# Tuning a minibinder against a carrier domain-containing protein

The surface this binder covers is a mostly helical patch on a carrier domain-containing protein from Oscillospiraceae. It mixes exposed hydrophobic side chains with serines, tyrosines and acidic residues. The binder, a 91-residue miniprotein, meets it with two helices.

Target sequence: MLEKIAAIICEYVYIDPAEITEQANLRTDIGLSSLDLMSVASDLESTFGVKITERAILTSKTVKDLMNCVAE

Starting binder sequence: SMEEKAAFARKLSDQFADEVRKIAEKNGGEWRAYSDIKAGSGPVFVLVAYLKVGEKVLVVNIVSSSYNEFLKALAENYKELKRIAKELRAQ

Predicted structure:
């Protein structure tokens, strides 16, 4: 799960995948914008076969929060 | 609320347009952008944008009365904008 999420995140920012830990902050540690997160959510939905609301993705703070979004 | 959704859609449209402008200006390219939320039976979300840098072209034409469809289309176009930006950095 984490590896797939990290691969998706790396499409939107230039970062070493090793820096993408569960505790990493999406905005301050990884550097994803609101636009990035909307695109990440779309890729997560396709990859994990789930629906993610705009509120859920925009209130997510850490990579762990994204893992929870796809875990239902 | 629809007011909150409209404000957010406007914010994202402005950010998208700003990204298009920055990419074009940095690379000597052409750009245009227009966004609006038009009145009708309910809000109609509009984002029109254009970017051309050499052979790379992005044309965006989103018009939707659905907030969720607008956001989805915006996200899909933003993926393409990021791909173009990445290719330009590699040159």
């Amino acid at each position: 799960m984490l590896e797939k999420i990290a691969a998706i995140i790396c499409e939107y920012v230039y970062i070493d995948p090793a820096e993408i830990t569960e505790q990493a902050n999406l905005r301050t540690d990884i550097g994803l914008s609101s636009l990035d997160l909307m695109s990440v959510a779309s890729d997560l939905e396709s990859t994990f076969g789930v629906k993610i609301t705009e509120r859920a993705i925009l209130t997510s703070k850490t990579v762990k929060d994204l893992m929870n979004c796809v875990a239902e | 609320s629809m007011e909150e959704k409209a404000a957010f859609a406007r914010k994202l449209s402005d950010q998208f347009a700003d990204e298009v402008r920055k990419i074009a200006e940095k690379n000597g390219g052409e750009w245009r952008a227009y966004s609006d939320i038009k009145a009708g039976s309910g809000p109609v979300f509009v984002l029109v944008a254009y970017l051309k840098v050499g052979e790379k072209v992005l044309v965006v034409n989103i018009v939707s009365s659905s907030y969720n469809e607008f956001l989805k289309a915006l996200a899909e176009n933003y993926k393409e904008l990021k791909r173009i930006a990445k290719e330009l950095r590699a040159q």

Nothing here is measured in the laboratory: all structures and binding effects are computational predictions. Each round mutates the template, meaning the best design so far, and compares the variant with it. Mutations are always in the binder.

## Round 1: Tyr78→Phe/Lys79→Leu

Both positions lie in the binder's second helix. Tyr78 rests on the target's Leu35 and Asp36 and hydrogen-bonds to the latter. Lys79 touches the target's Tyr12 and Ser39 and forms a salt bridge with Asp43. If Tyr78→Phe/Lys79→Leu is introduced, the predicted verdict for binding is impairment.

No reliable bound structure emerges. Removing a hydroxyl and a positive charge probably leaves the target's aspartates without partners, though the two effects cannot be separated.

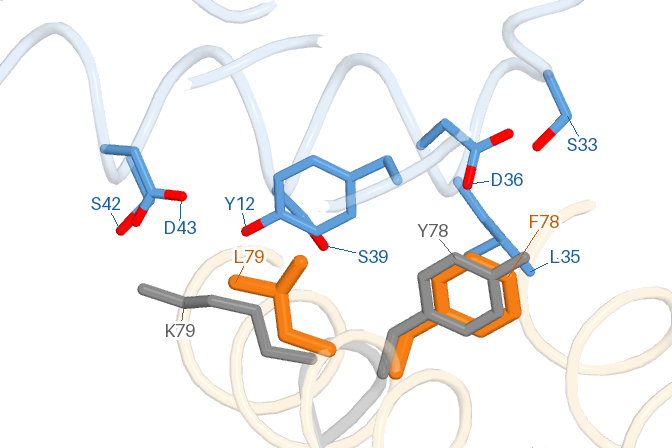
Tyr78→Phe/Lys79→Leu overlaid on the template's pose near the target's Leu35, Asp36 and Asp43, with old side chains in gray, new ones in orange and target residues in blue. Dashes in these pictures mark polar contacts in a single prediction; the text counts only contacts that most of the models share.

## Round 2: Leu12→Arg

Leu12, in the binder's first helix, sits against the target's Ser34 and Leu35. Introduce Leu12→Arg and what you get is a predicted decline in binding.

The variant cannot be placed on the target with confidence. A long, charged side chain is likely a poor substitute where one leucine nestles against another.

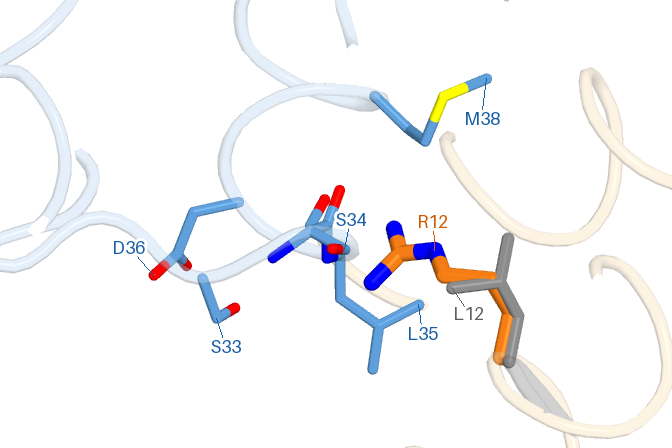
Leu12→Arg overlaid on the template's pose beside the target's Ser34 and Leu35.

## Round 3: Tyr78→Arg

This mutation replaces the binder ring that lies over the target's Leu35 and hydrogen-bonds to Asp36. As long as Tyr78→Arg is included, the binder is expected to underperform the template.

How the variant would dock is uncertain. Arginine could in principle pair with the aspartate, but it may not reproduce the fit of tyrosine's broad, nonpolar ring.

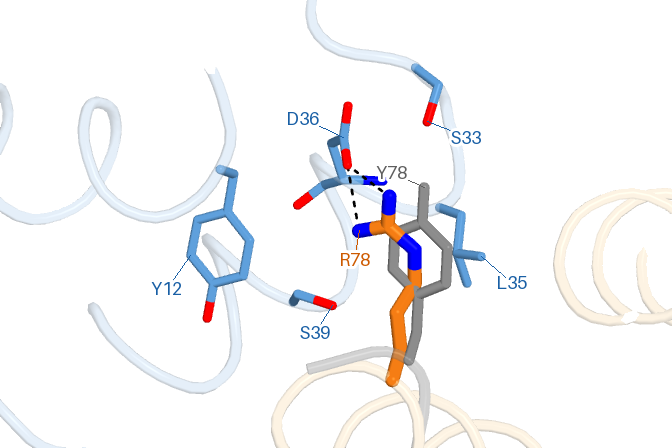
Tyr78→Arg near the target's Tyr12, Leu35 and Asp36.

## Round 4: Leu71→Trp/Ala75→Gln

In the second helix, Leu71 touches the target's Met38 and Glu54, while Ala75 touches Met38 and hydrogen-bonds through its backbone to Ser39. The binder is altered by Leu71→Trp/Ala75→Gln. Its modelled grip on the target stays about as it was.

Trp71 keeps the leucine's partners. Gln75 lies against the target's Met38 and hydrogen-bonds to its backbone, while the bond to Ser39 disappears. There seems to be room for larger side chains here, but this pair earns nothing overall, and the template is unchanged.

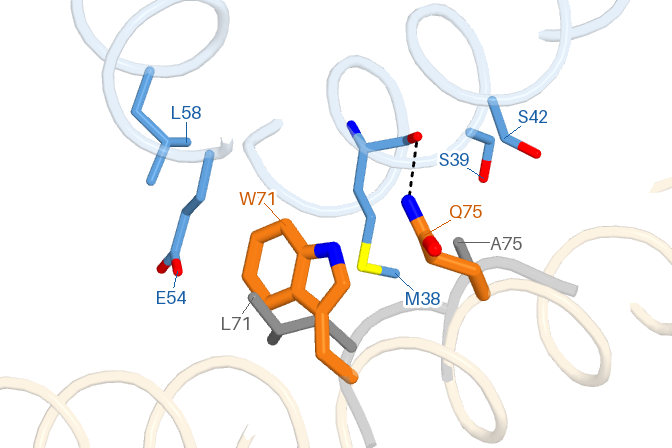
Leu71→Trp/Ala75→Gln near the target's Met38, Ser39 and Glu54.

## Round 5: Leu74→Trp

Leu74, also in the second helix, is among the binder residues surrounding the target's Leu35. Engineered into the template, the Leu74→Trp mutation is predicted to loosen binding.

No dependable complex is obtained. Tryptophan is hydrophobic too, but its rigid double ring is probably too bulky for the space around that leucine.

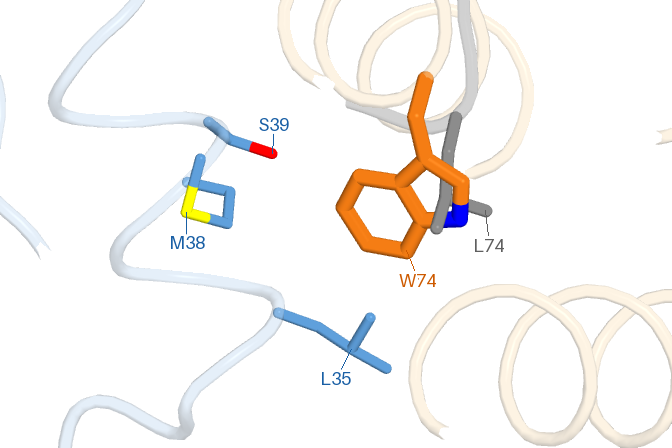
Leu74→Trp beside the target's Leu35, Met38 and Ser39.

## Round 6: Leu74→Ile/Lys82→Arg

Leu74 contacts the target's Leu35. Farther along the same helix, Lys82 leans on the target's Tyr12, hydrogen-bonds to its backbone and forms a salt bridge with Asp36. If Leu74→Ile/Lys82→Arg is introduced, the computed verdict for binding is essentially no change.

Both new residues keep their predecessors' contacts. Isoleucine matches leucine's size and arginine retains lysine's charge and reach, which likely explains the tolerance. Neither mutation is carried forward from this round.

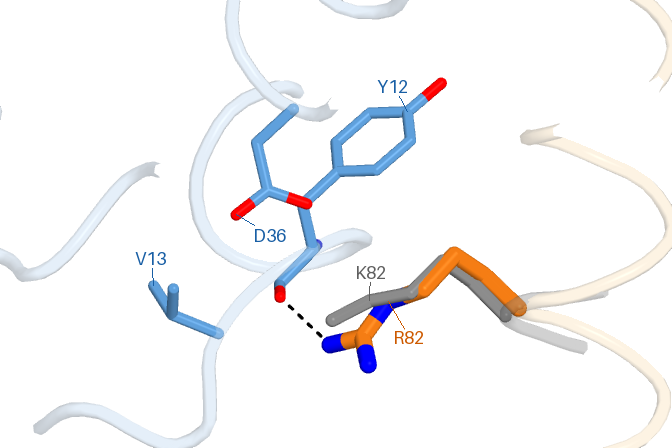
Lys82→Arg beside the target's Tyr12 and Asp36.

## Round 7: Arg10→Thr/Arg83→Lys

Neither Arg10, in the binder's first helix, nor Arg83, in its second, has a lasting contact with the target. Introduce Arg10→Thr/Arg83→Lys and what you get is no real shift in predicted binding.

The replacements also stay clear of the target, which probably explains the indifference. A hydrogen bond appears elsewhere, between the binder's Tyr67 and the target's Glu54, without evident benefit. The template stays.

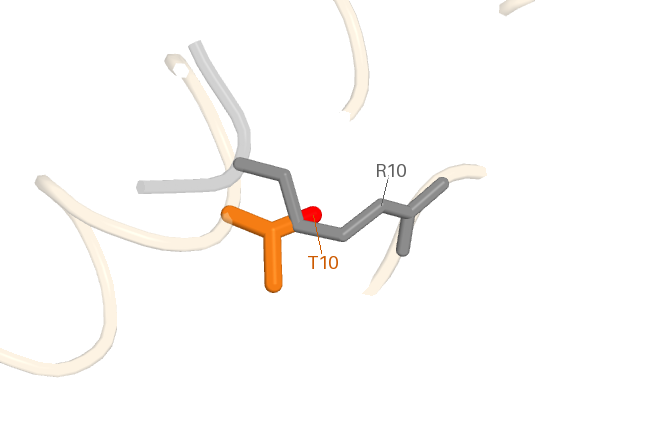
Arg10→Thr, with no target residue close enough to be drawn.

## Round 8: Phe8→Trp/Leu71→Pro

Phe8, in the binder's first helix, rests on the target's Leu58, and Leu71 touches the target's Met38 and Glu54. As long as Phe8→Trp/Leu71→Pro is included, the binder is predicted to fall short of the template.

The variant has no trustworthy bound pose. Proline lacks the backbone hydrogen that a helix uses for bonding and may distort the second helix. The larger ring at position 8 could also be responsible.

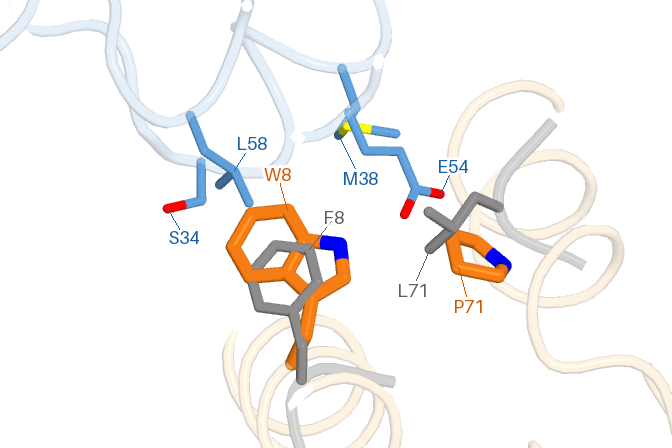
Phe8→Trp/Leu71→Pro near the target's Met38, Glu54 and Leu58.

## Round 9: Lys82→Gly

Lys82 links the binder's second helix to the target's Tyr12 and Asp36. The binder is altered by Lys82→Gly, and its predicted grip on the target is thereby loosened.

Its position on the target becomes uncertain. Glycine has no side chain to make these contacts and tends to destabilize helices. Together with round 6, this suggests that a long, positively charged residue suits the position.

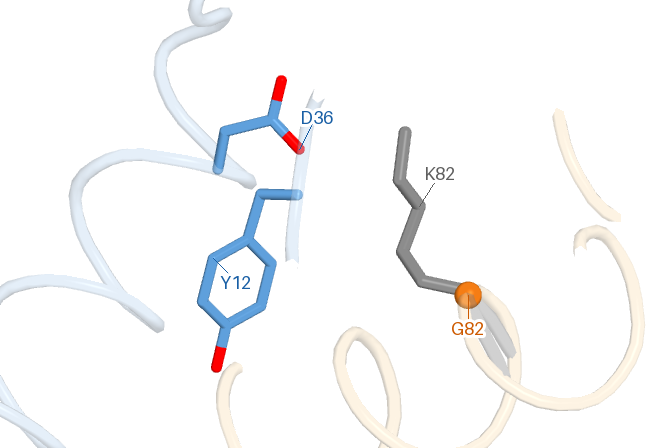
Lys82→Gly overlaid on the template's pose near the target's Tyr12 and Asp36.

## Round 10: Ala75→Ile

The binder's Ala75 offers just a methyl group to the target's Met38, along with a backbone hydrogen bond to Ser39. Engineered into the template, the Ala75→Ile mutation greatly tightens predicted binding.

Ile75 presses against both of those residues, although the hydrogen bond is gone. Its branched, nonpolar side chain probably fills space that alanine leaves empty.

The rest of the interface adjusts. The binder's Gln15 gains a hydrogen bond to the backbone of the target's Leu35, Tyr67 bonds to the target's Glu54, and Arg89 reaches the target's Tyr14. The binder's Lys79 loses touch with the target's Ser39, and Lys82 gives up its salt bridge. This variant becomes the template.

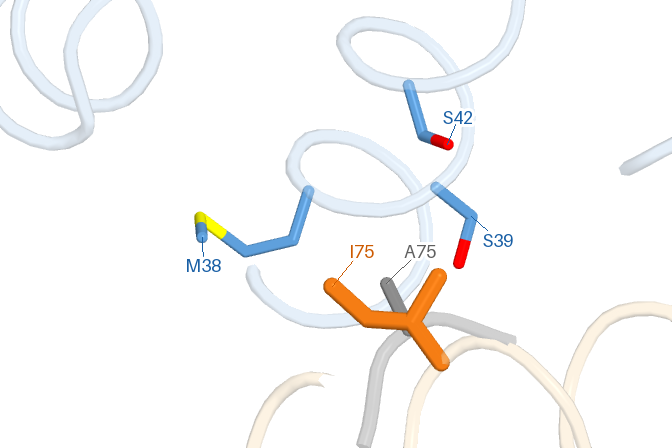
Ala75→Ile beside the target's Met38, Ser39 and Ser42.

## Round 11: Tyr78→Met

The binder's Tyr78 now spans the target's Tyr12, Leu35 and Asp36, still hydrogen-bonding to the aspartate. If Tyr78→Met is introduced, the expected verdict for binding is impairment.

Met78 touches only the target's Leu35. The binder's Lys82 recovers its salt bridge to the target's Asp36, but that does not compensate. A flexible hydrophobic chain apparently cannot replace a ring with a hydrogen-bonding tip.

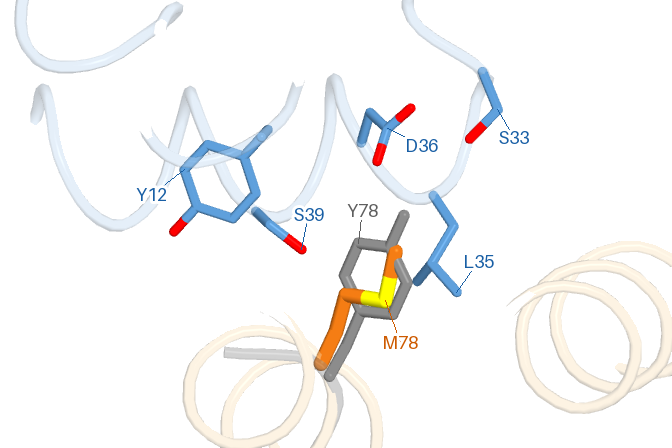
Tyr78→Met near the target's Tyr12, Leu35 and Asp36.

## Round 12: Lys86→Asp

Late in the binder's second helix, Lys86 lies against the target's Glu11 and forms a salt bridge with it. Introduce Lys86→Asp and what you get is a decline in modelled binding.

Asp86 only grazes the glutamate. Being short and negative, it cannot form the salt bridge, and that loss is the likely cause.

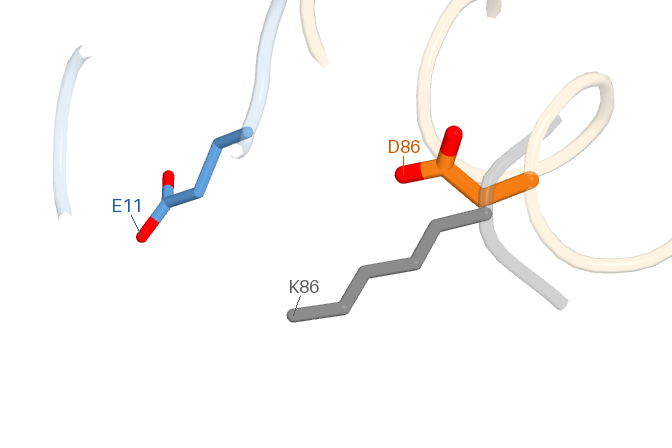
Lys86→Asp and the target's Glu11.

## Round 13: Gln15→Asn/Leu74→Ile

Gln15, in the binder's first helix, and Leu74, in its second, both touch the target's Leu35, and Gln15 also hydrogen-bonds to its backbone. As long as Gln15→Asn/Leu74→Ile is included, the binder is predicted to outbind the template.

Both replacements stay against the target's Leu35, and Asn15 hydrogen-bonds to the backbone of Ser34 as well as Leu35. The binder's Lys11 now touches the target's Ser34, while Leu71 leaves the target's Met38 and Lys79 leaves the target's Tyr12.

The shorter amide may fit this stretch of backbone better, but neither mutation is tested alone, so the credit belongs to the pair. Both enter the template.

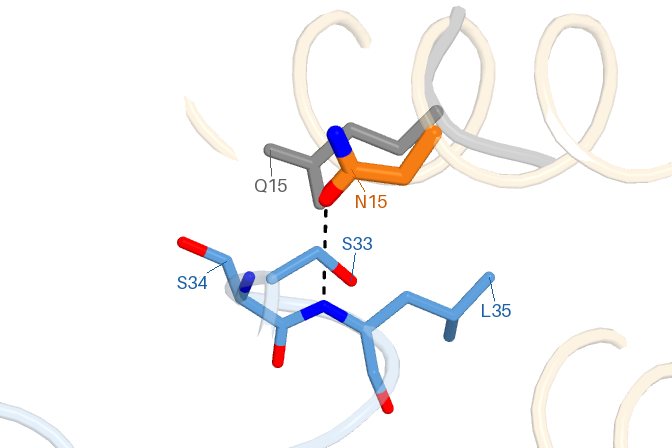
Gln15→Asn beside the target's Ser33, Ser34 and Leu35.

## Round 14: Tyr78→Lys/Lys86→Tyr

Tyr78 covers the target's Tyr12, Leu35 and Asp36, and Lys86 pairs with the target's Glu11. The binder is altered by Tyr78→Lys/Lys86→Tyr. Its computed grip on the target is thereby loosened severely.

No convincing complex results. The swap preserves overall charge but removes both the ring at 78 and the positive charge at 86. Each probably contributes, given rounds 11 and 12.

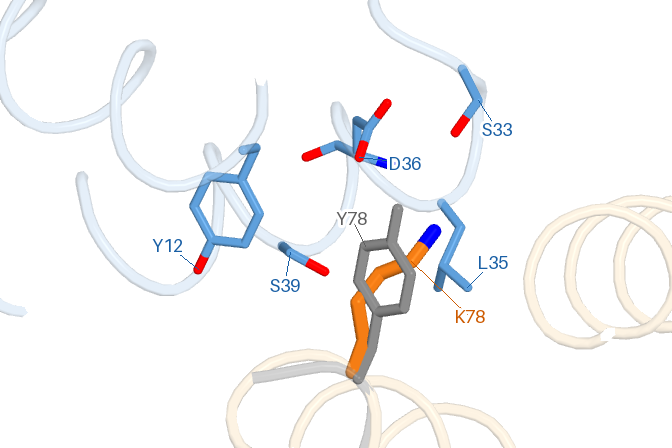
Tyr78→Lys overlaid on the template's pose near the target's Tyr12, Leu35 and Asp36.

## Round 15: Arg83→Lys

Although its neighbor Lys82 is in the interface, the binder's Arg83 makes no persistent contact with the target. Engineered into the template, the Arg83→Lys mutation roughly preserves predicted binding.

Lys83 does not engage the target either, and the charge is the same, so there is little reason for a shift. The binder's Leu71 regains contact with the target's Met38 to no clear effect. The template keeps its arginine.

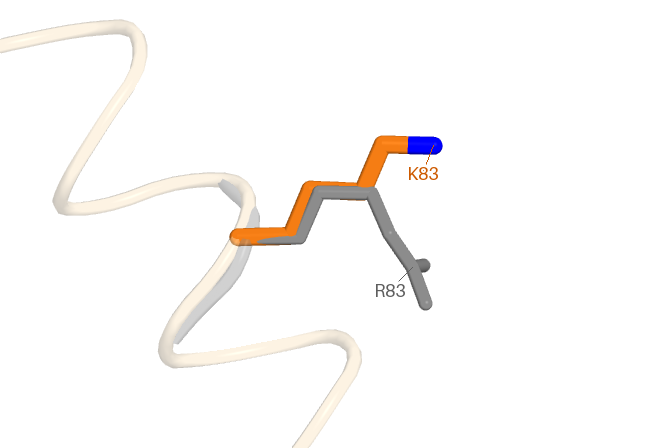
Arg83→Lys, with no target residue near enough to appear.

## Round 16: Ile75→Leu/Tyr78→Arg

The binder's Ile75 sits on the target's Met38 and Ser39, and Tyr78 on the target's Tyr12, Leu35 and Asp36. If Ile75→Leu/Tyr78→Arg is introduced, the predicted verdict for binding is heavy impairment.

Arg78 looks well connected: it touches the target's Tyr12 and Leu35, forms a salt bridge with Asp36, and hydrogen-bonds to Ser39 and the Leu35 backbone. However, Leu75 keeps only the target's Met38, and Leu71 picks up that residue too. The binder's Ile74 loses the target's Leu35, Lys79 loses its bonds to the target's Ser42 and Asp43, and the binder's Glu19 ends up near the like-charged Asp36.

New polar bonds at one position seem unable to repay a disturbed fit around it. Arginine also fares poorly in round 3, but the share due to Leu75 is unknown.

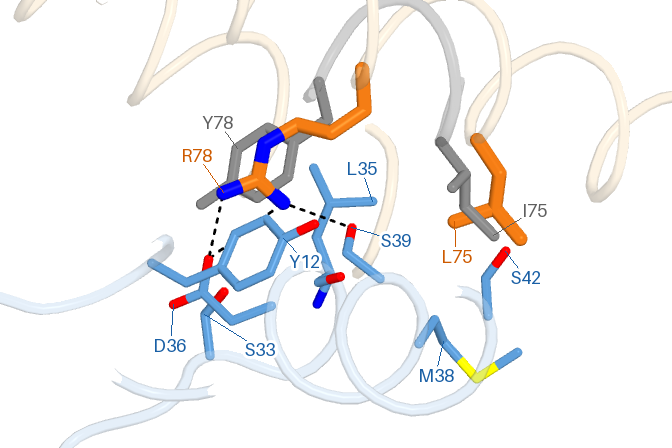
Ile75→Leu/Tyr78→Arg near the target's Leu35, Asp36, Met38 and Ser39.

## Round 17: Tyr67→Arg/Arg89→Met

These positions lie toward opposite ends of the binder's second helix. Tyr67 touches and hydrogen-bonds to the target's Glu54, and Arg89 rests on the target's Tyr14. Introduce Tyr67→Arg/Arg89→Met and what you get is a steep decline in predicted binding.

Arg67 forms a salt bridge with the target's Glu54 and Met89 still touches Tyr14, so the local contacts do not explain the drop. In the first helix, though, the binder's Lys11 loses the target's Ser34 and Asn15 loses its hydrogen bonds to the target's backbone. The pair may shift how the whole binder sits.

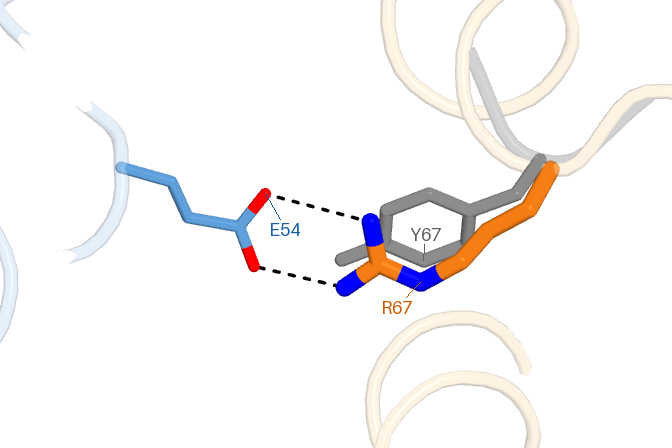
Tyr67→Arg and the target's Glu54.

## Round 18: Leu12→Ala/Arg89→Ser

The binder's Leu12 lies against the target's Ser34 and Leu35, and Arg89 against the target's Tyr14. As long as Leu12→Ala/Arg89→Ser is included, the binder is expected to trail far behind the template.

Ala12 hardly reaches the target's Leu35, and Ser89 has no stable partner. The binder's Phe8, Ile75 and Tyr78 lose the target's Glu54, Ser39 and Tyr12, respectively, although Leu71 regains the target's Met38. Shortening both side chains probably leaves gaps that loosen the wider interface.

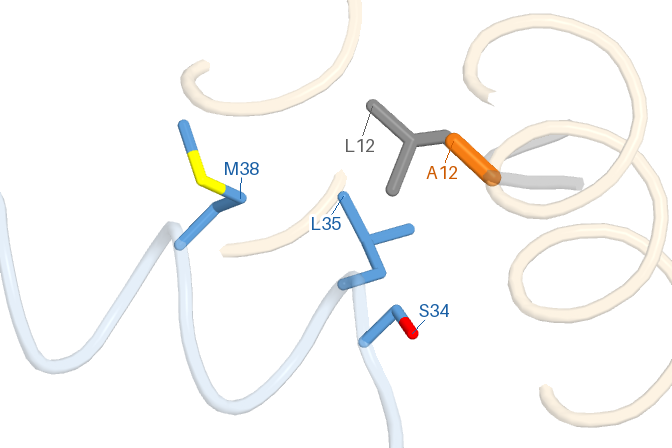
Leu12→Ala near the target's Ser34, Leu35 and Met38.

## Round 19: Ile75→Ala/Lys79→Glu

Ile75 covers the target's Met38 and Ser39, while Lys79 hydrogen-bonds to the target's Ser42 and forms a salt bridge with Asp43. The binder is altered by Ile75→Ala/Lys79→Glu. Its predicted grip on the target is thereby loosened drastically.

No credible bound arrangement is found. The pair undoes the mutation from round 10 and puts a negative charge where it would face the target's Asp43. Both changes are likely to cost something.

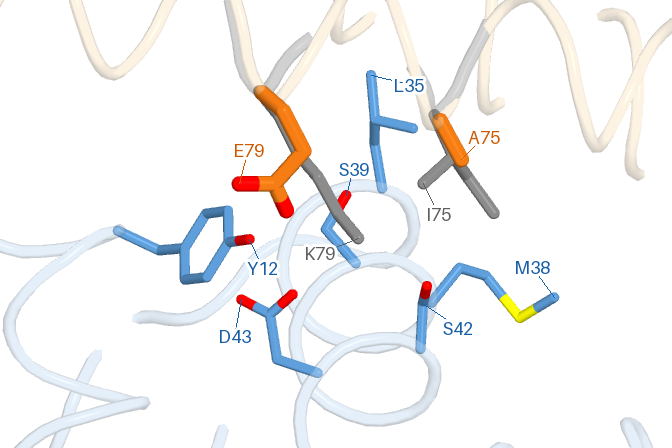
Ile75→Ala/Lys79→Glu overlaid on the template's pose near the target's Met38, Ser39, Ser42 and Asp43.

## The best design

The best design is the template from round 13, carrying Gln15→Asn/Leu74→Ile/Ala75→Ile. It is predicted to bind far better than the starting design, and its interface is modelled with confidence.

Final binder sequence: SMEEKAAFARKLSDNFADEVRKIAEKNGGEWRAYSDIKAGSGPVFVLVAYLKVGEKVLVVNIVSSSYNEFLKAIIENYKELKRIAKELRAQ

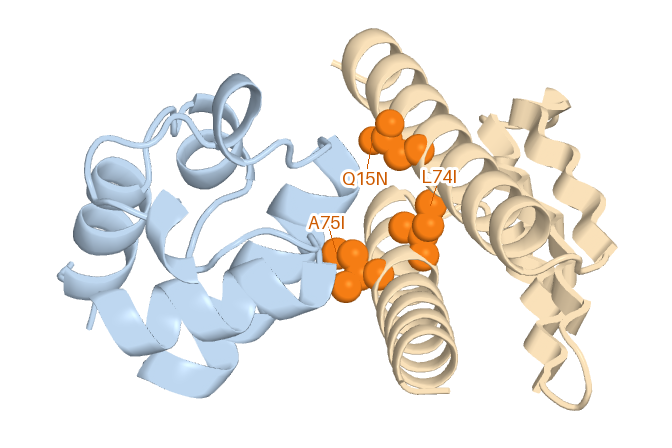
The whole final complex, with the target in pale blue, the binder in pale orange and the side chains that differ from the start as orange spheres.

## What this target wants from a binder

The predictions favor a snug hydrophobic center. The binder's Leu12, Phe16 and Ile74 gather around the target's Leu35, while Phe8 reaches the target's Met38 and Leu58. Position 74 accepts leucine or isoleucine. Isoleucine at 75, against the target's Met38 and Ser39, gives the clearest gain from a single mutation. Tyrosine at 78, with both a ring and a hydrogen bond to the target's Asp36, is preferred in every comparison.

Around that center, the predictions favor long, positive side chains at binder positions 79, 82 and 86, facing the target's Asp43, Asp36 and Glu11. Asn15, gained together with Ile74, bonds to the target's backbone. The binder's Tyr67 and Arg89 are best kept, though neither is tested alone, whereas positions 10 and 83 tolerate the changes tried.

The predictions argue against charge or lost bulk at binder position 12, tryptophan at 74, glycine or proline within the second helix, and acidic residues opposite the target's own. They also caution against accepting a new salt bridge when the surrounding fit suffers.